The starting design is a 66-residue minibinder that lays a helix across a sheet of bacterial D-aminoacyl-tRNA deacylase and pairs a strand with that sheet's edge.

Target sequence: MKALLQRVSKASVSVEEKTVGQIGPGLVILIGSESEDTEEDSQYLADKIIGLRIFSDPEGKFNLSVQDISGEILVVSQFTLLANTRKGRRPSFTSAASPELAESLIEKFIESVRTNGLKVETGQFQQHMLVEIHNDGPVTIPLDSKDRHSPRKHSASK

Starting binder: GEERLNNMFYVLALFLQSFEEEYPNGIITLDLRDGENPDIYAEYDGEKFTTEDIIAIAREYYRRNQ

Nothing here is measured: the structures and all effects on binding are a model's predictions.

The binder's helix sets Phe9, Leu12 and Ala13 against target Leu4. Its Gly26, Ile28, Leu30 and Leu32 form backbone hydrogen bonds with target Asn135, Ile133, Val131 and Met129, respectively. Mutations are always in the binder.

What happens with Ile28→Asp, Thr29→Ile, Gly35→Glu and Glu36→Lys? Ile28 pairs with target Ile133, Thr29 touches target Leu130, and the loop residues make no lasting contact. The variant ranks far worse than the start and cannot be placed reliably. Aspartate, a poor strand former, may undermine the pairing.

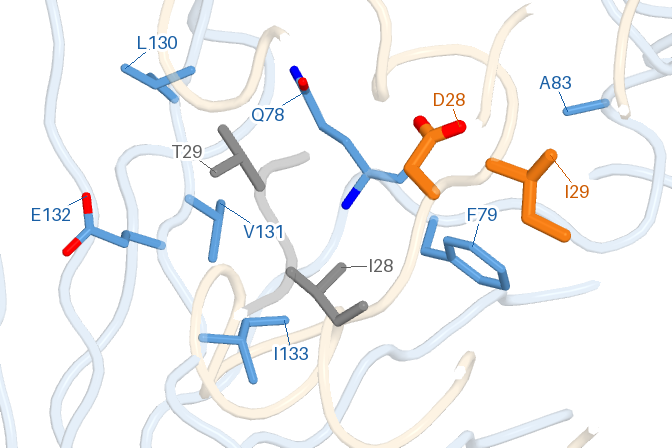
Ile28→Asp and Thr29→Ile overlaid on the earlier pose near target Leu130 and Ile133, with old side chains gray, new ones orange and target residues blue. Only one of the repeated predictions is pictured each time, with dashes for its possible hydrogen bonds; the description keeps to bonds found in a majority of the models.

How about Leu16→Pro, Glu20→Arg, Leu32→Ile and Thr51→Val? Leu16 meets target Gln6 and Thr140, Glu20 target Pro138, and Leu32 target Met129, while Thr51 stands clear. This also ranks far worse. The binder shifts, and its Phe9 loses target Lys2 and Ala3. Proline probably distorts the helix.

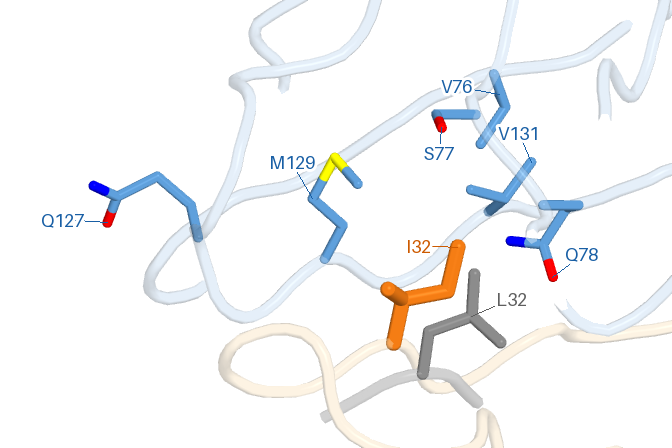
Leu32→Ile beside target Gln78 and Met129.

What follows from Asn7→Asp, Leu16→Phe, Glu20→Asp and Pro24→Ser? Asn7 hydrogen-bonds to target Leu81, Leu16 and Glu20 sit as before, and Pro24 grazes target Gly137. The result ranks better and becomes the best design so far. Asp7 forms a salt bridge with target Lys2, Phe16 reaches target Leu4, and Asp20 hydrogen-bonds to target Thr140. Any of these could contribute.

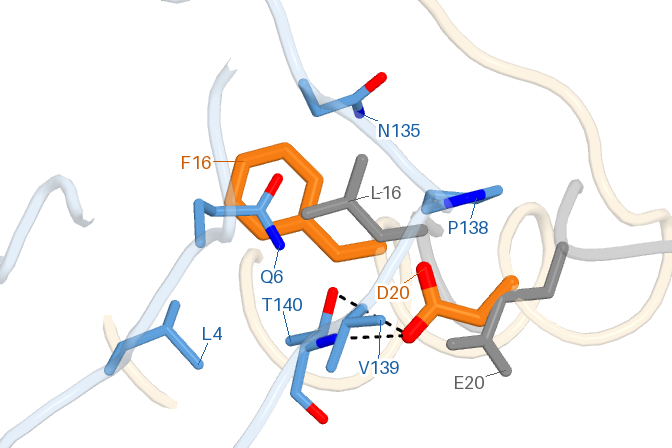
Glu20→Asp and Leu16→Phe near target Leu4, Pro138 and Thr140.

Where do Ile28→Ala, Leu32→Arg, Glu36→Asp and Arg59→Phe take that design? Ile28 and Leu32 pair with the target strand, while Glu36 and Arg59 brush target Asn84 and Thr85. It ranks worse. The pose moves and both strand positions lose their backbone bonds, a likely cause.

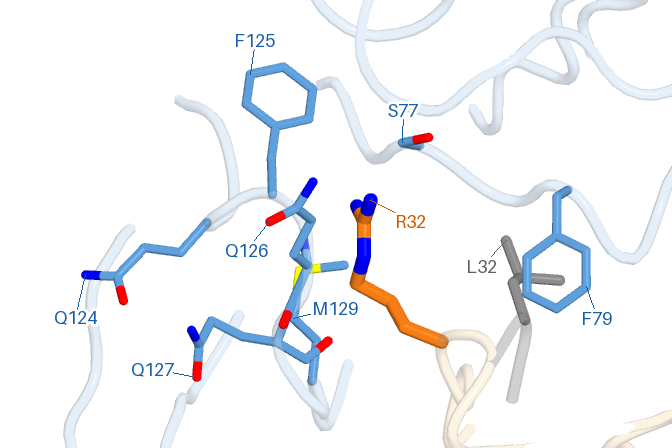
Leu32→Arg near target Gln126 and Met129, with the old binder overlaid on the new pose.

And Asn6→Phe, Ile27→Val, Leu30→Val and Tyr44→Val? Asn6 and Tyr44 hydrogen-bond to target Thr85 and Asn135, Ile27 touches target Glu132 and His134, and Leu30 rests against target Val131 and Ile133. The combination ranks worse. Val30 keeps only its backbone bond and Val44 loses contact, suggesting that the valines are too short.

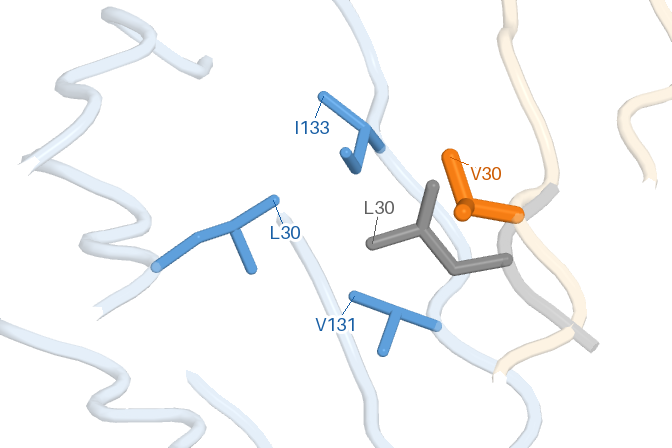
Leu30→Val facing target Leu30, Val131 and Ile133.

What does Ala13→Asp do alone, where alanine touches target Leu4? It ranks better and is carried forward. The binder shifts, with Asp13 touching target Pro138 and hydrogen-bonding to target Thr140. That polar partner plausibly favors the new pose.

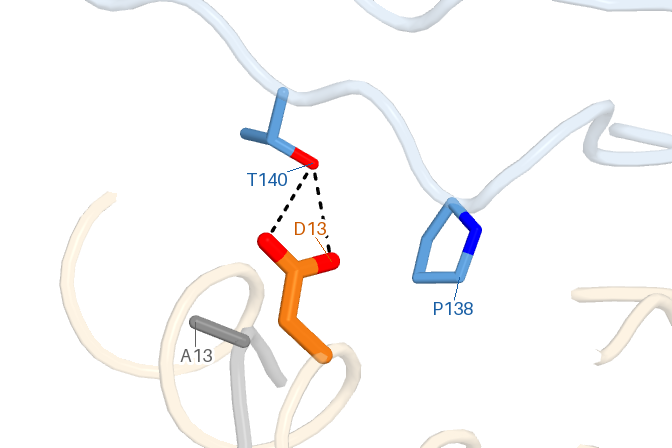
Ala13→Asp near target Pro138 and Thr140, with the old binder overlaid on the new pose.

Does Asp7→Asn matter, with Asp7 now lacking a steady partner? The ranking is about the same, so the aspartate stays. Asn7 only grazes target Leu4, and charge here seems unimportant in this pose.

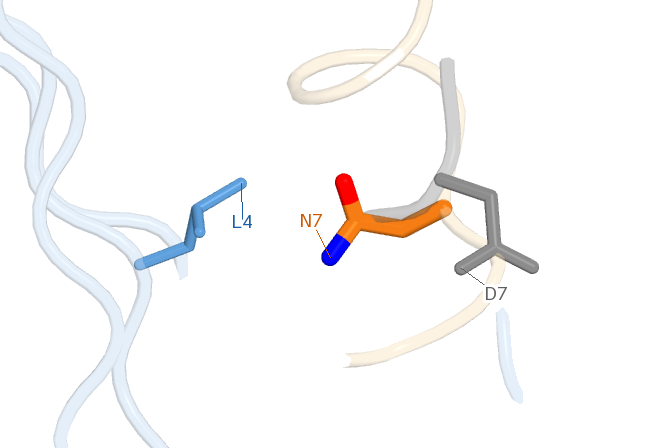
Asp7→Asn near target Leu4.

What of Leu5→Ile, Phe9→Trp, Leu30→Val and Asp34→Ser? Leu5 touches target Gln78 and Leu81, and Phe9 lies among target Leu4, Gln6, Leu30 and Ile133. Binder Leu30 meets target Val131, and Asp34 skims target His128. This trial ranks far worse. Trp9 lies by target Lys2 and Pro142 in a shifted pose, and Asp13 loses its hydrogen bond. Added bulk on the helix or lost bulk on the strand may be responsible.

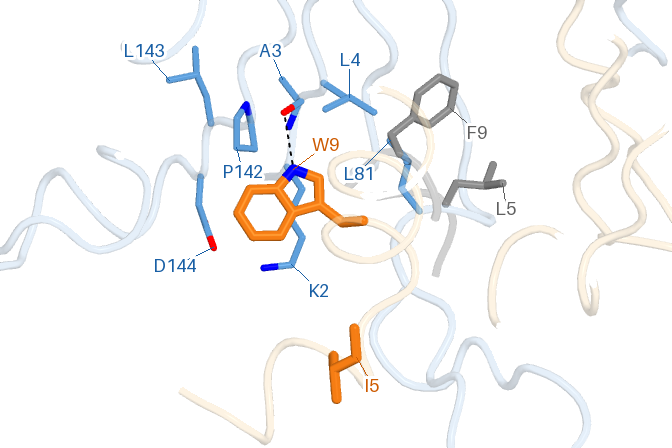
Phe9→Trp and Leu5→Ile near target Lys2, Leu81 and Pro142, with the old binder overlaid on the new pose.

How do Gly26→Leu, Ile27→Pro, Leu32→Ala and Arg33→Leu fare? Gly26 pairs with target Asn135, Ile27 touches target Glu132 and His134, and the other two pair with target Met129. They rank far worse, leaving no dependable placement. Proline fits strands poorly, and leucine may not adopt the glycine's backbone shape.

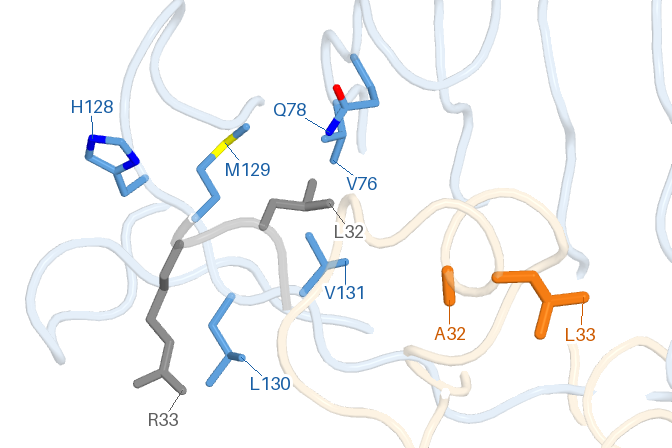
Leu32→Ala and Arg33→Leu overlaid on the earlier pose near target His128 and Met129.

What if the only mutation is Arg33→Met, where arginine lies against target His128 and pairs with target Met129? The ranking hardly moves, and arginine is kept. Methionine still touches the histidine, so the positive charge appears dispensable.

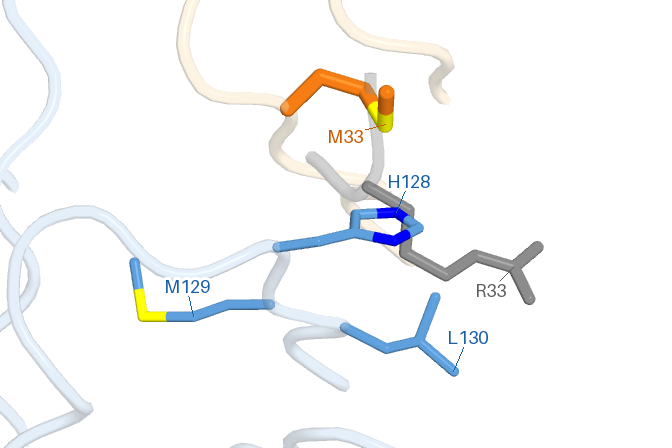
Arg33→Met beside target His128 and Met129.

What comes of Asp7→Asn, Phe16→Leu, Ser24→Pro and Arg33→Asp? Asp7 is unpartnered, Phe16 touches target Asn135 and Pro138, Ser24 pairs with target Gly137, and Arg33 sits as before. This ranks better, and all four enter the best design so far. The pose shifts: Leu16 meets target Leu4, Pro24 nestles against target Gly137, Asp33 touches target His128, and binder Leu5 and Asn6 gain hydrogen bonds to target Thr85. The reseating may explain the gain, though no single mutation can claim it.

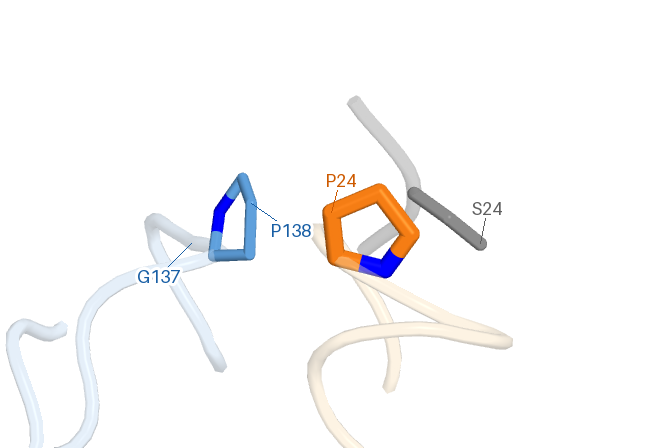
Ser24→Pro beside target Gly137 and Pro138.

How does this design take Phe9→Leu, Pro24→Tyr, Ile28→Leu and Leu30→Phe? Phe9 sits among target Lys2, Ala3, Leu4 and Pro142, Pro24 meets target Gly137, and both strand residues touch target Ile133. It ranks far worse, with no trustworthy pose. The replacements are largely hydrophobic, so shape probably matters too.

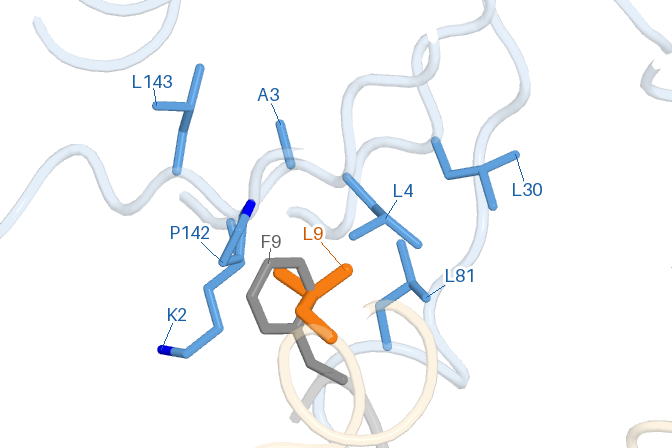
Phe9→Leu near target Lys2, Leu4 and Pro142.

What about Asn7→Leu, Met8→Val, Leu12→Val and Pro38→Tyr? Asn7 brushes target Leu81, Met8 spans target Thr80, Leu81, Ala83 and Thr85, Leu12 meets target Leu4, and Pro38 touches target Phe79 and Thr80. The variant ranks far worse. Val8 reaches less of the surface and loses a backbone bond, Tyr38 moves to target Pro91, and binder Glu52 loses its salt bridge to target Lys87. These losses may add up.

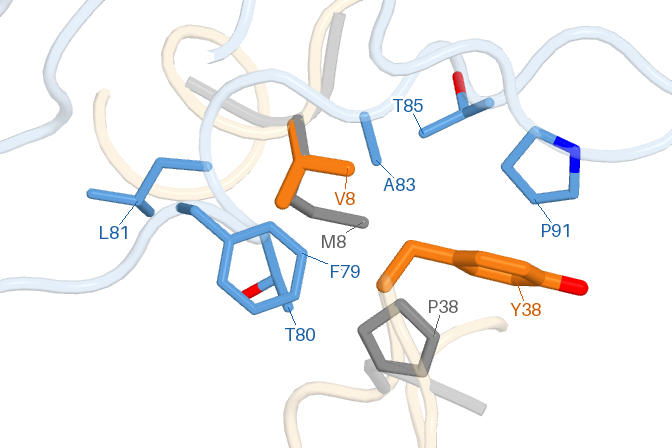
Met8→Val and Pro38→Tyr near target Phe79, Ala83 and Pro91.

Where do Phe9→Met, Thr29→Asn, Asp34→Ala and Glu52→Asp lead? Phe9 occupies its patch by target Leu4, Thr29 grazes the target strand, Asp34 touches target Phe79 and Gln126, and Glu52 bridges to target Lys87. They rank about level and are not kept. The salt bridge disappears, while Met9 reaches target Leu4, Leu30 and Ile31, suggesting that a flexible hydrophobic chain can stand in for the ring.

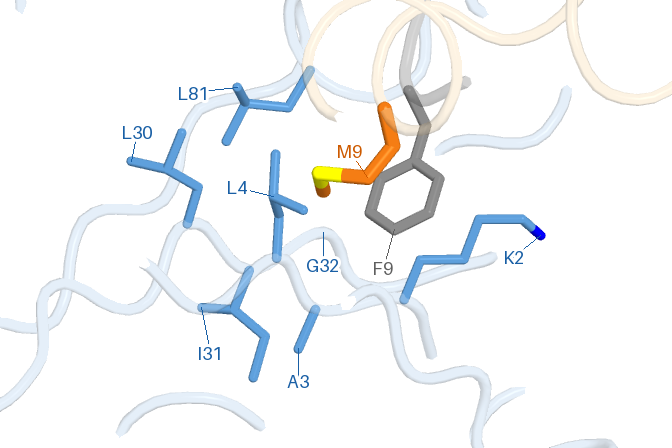
Phe9→Met among target Leu4, Leu30, Ile31 and Leu81.

What is the effect of Asn25→Thr, Gly26→Thr, Leu30→Met and Pro38→Ile? Asn25 skims target Asn135 and Asp136, Gly26 pairs with target Asn135, Leu30 pairs with target Val131 and touches target Ile133, and Pro38 rests on target Phe79 and Thr80. The design ranks far worse, and its placement is too uncertain for contacts to explain why. Threonine may fit poorly where glycine leads into the strand.

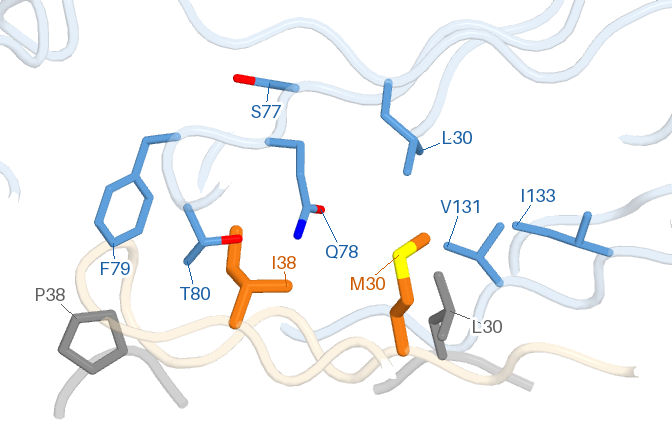
Leu30→Met and Pro38→Ile near target Phe79, Thr80, Val131 and Ile133.

What results from Asn6→Asp, Met8→Ile, Asp13→Ala and Leu32→Ile? Asn6 and Met8 contact target Thr85, Asp13 now touches target Leu4 and Pro142, and Leu32 pairs with target Met129. With little change in rank, the best design so far stands. Asp6 gains a salt bridge to target Arg86 while Ile32 loses its backbone bond, perhaps an even trade. Ala13 keeps the same neighbors, so aspartate may matter less in this pose.

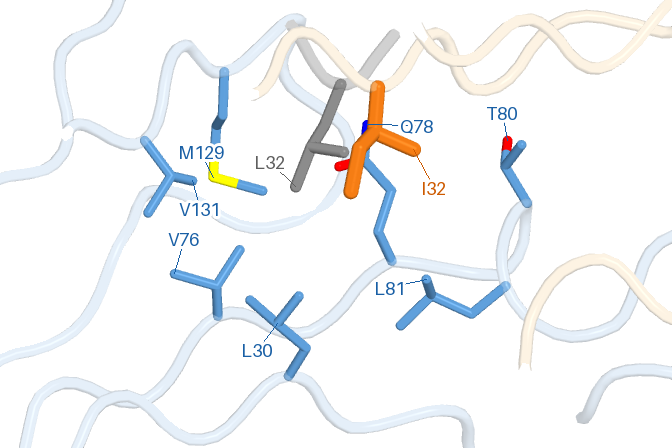
Leu32→Ile near target Gln78, Met129 and Val131.

How does the ranking respond to Asn6→Tyr, Asp13→Met, Asp20→Phe and Tyr23→Leu? Asn6 and Asp13 sit as before, Asp20 hydrogen-bonds to target Gln6, Asn135, Thr140 and the backbone of Val139, and Tyr23 brushes target Asn135. The variant ranks worse. Tyr6 and Met13 keep their predecessors' contacts, but Phe20 lies against target Gln6, Ile133 and Asn135 without hydrogen bonds. Losing that polar network is a plausible cause.

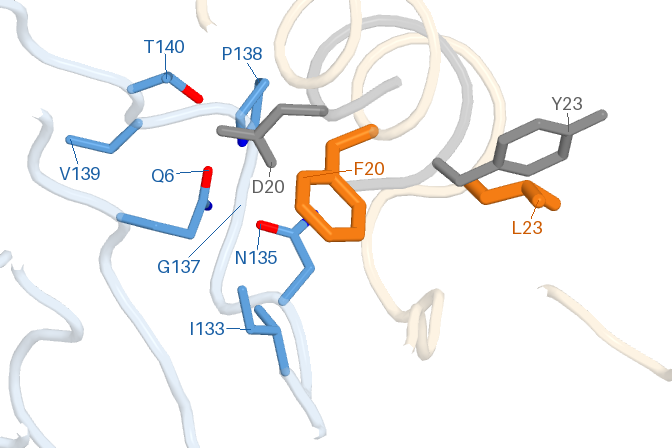
Asp20→Phe and Tyr23→Leu near target Gln6, Asn135 and Thr140.

The best design overall comes from the eleventh trial. It ranks far better than the start, and its interface is predicted with confidence. Positions 7, 16 and 24 have returned to their original residues, leaving Ala13→Asp, Glu20→Asp and Arg33→Asp.

Final binder: GEERLNNMFYVLDLFLQSFDEEYPNGIITLDLDDGENPDIYAEYDGEKFTTEDIIAIAREYYRRNQ

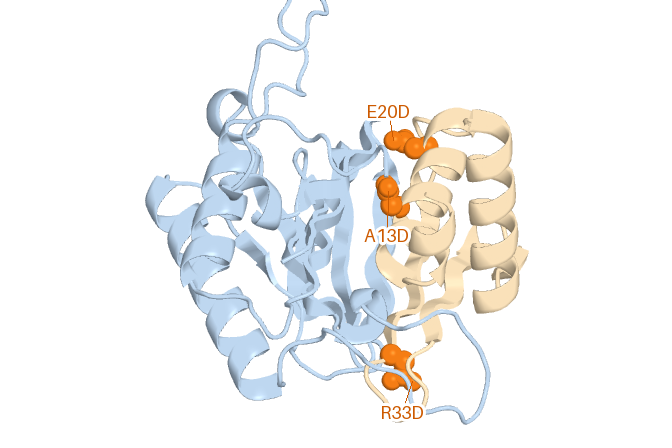
The final complex, with the target pale blue, the binder pale orange and side chains that differ from the start as orange spheres.

So what does this target want? The predictions favor a binder whose positions 26 to 32 pair with the target's sheet edge, from Asn135 to Met129. Binder Gly26 leads in, and the aliphatic Ile28 and Leu30 cover target Ile133. Every trial replacing one of these three ranks lower, though always alongside other mutations.

On the binder's helix, the predictions favor sizable hydrophobic side chains at position 8, by target Leu81 and Ala83, and at 9, 12 and 16, around target Leu4. Position 20 appears to suit a short hydrogen-bond acceptor such as aspartate, among target Gln6, Asn135 and Thr140. Backbone bonds from binder positions 5 and 6 to target Thr85 complete the seating, while individual salt bridges seem less important. The predictions argue against prolines within the contact helix or strand, valine at 8 or 30, and a hydrophobic ring at 20.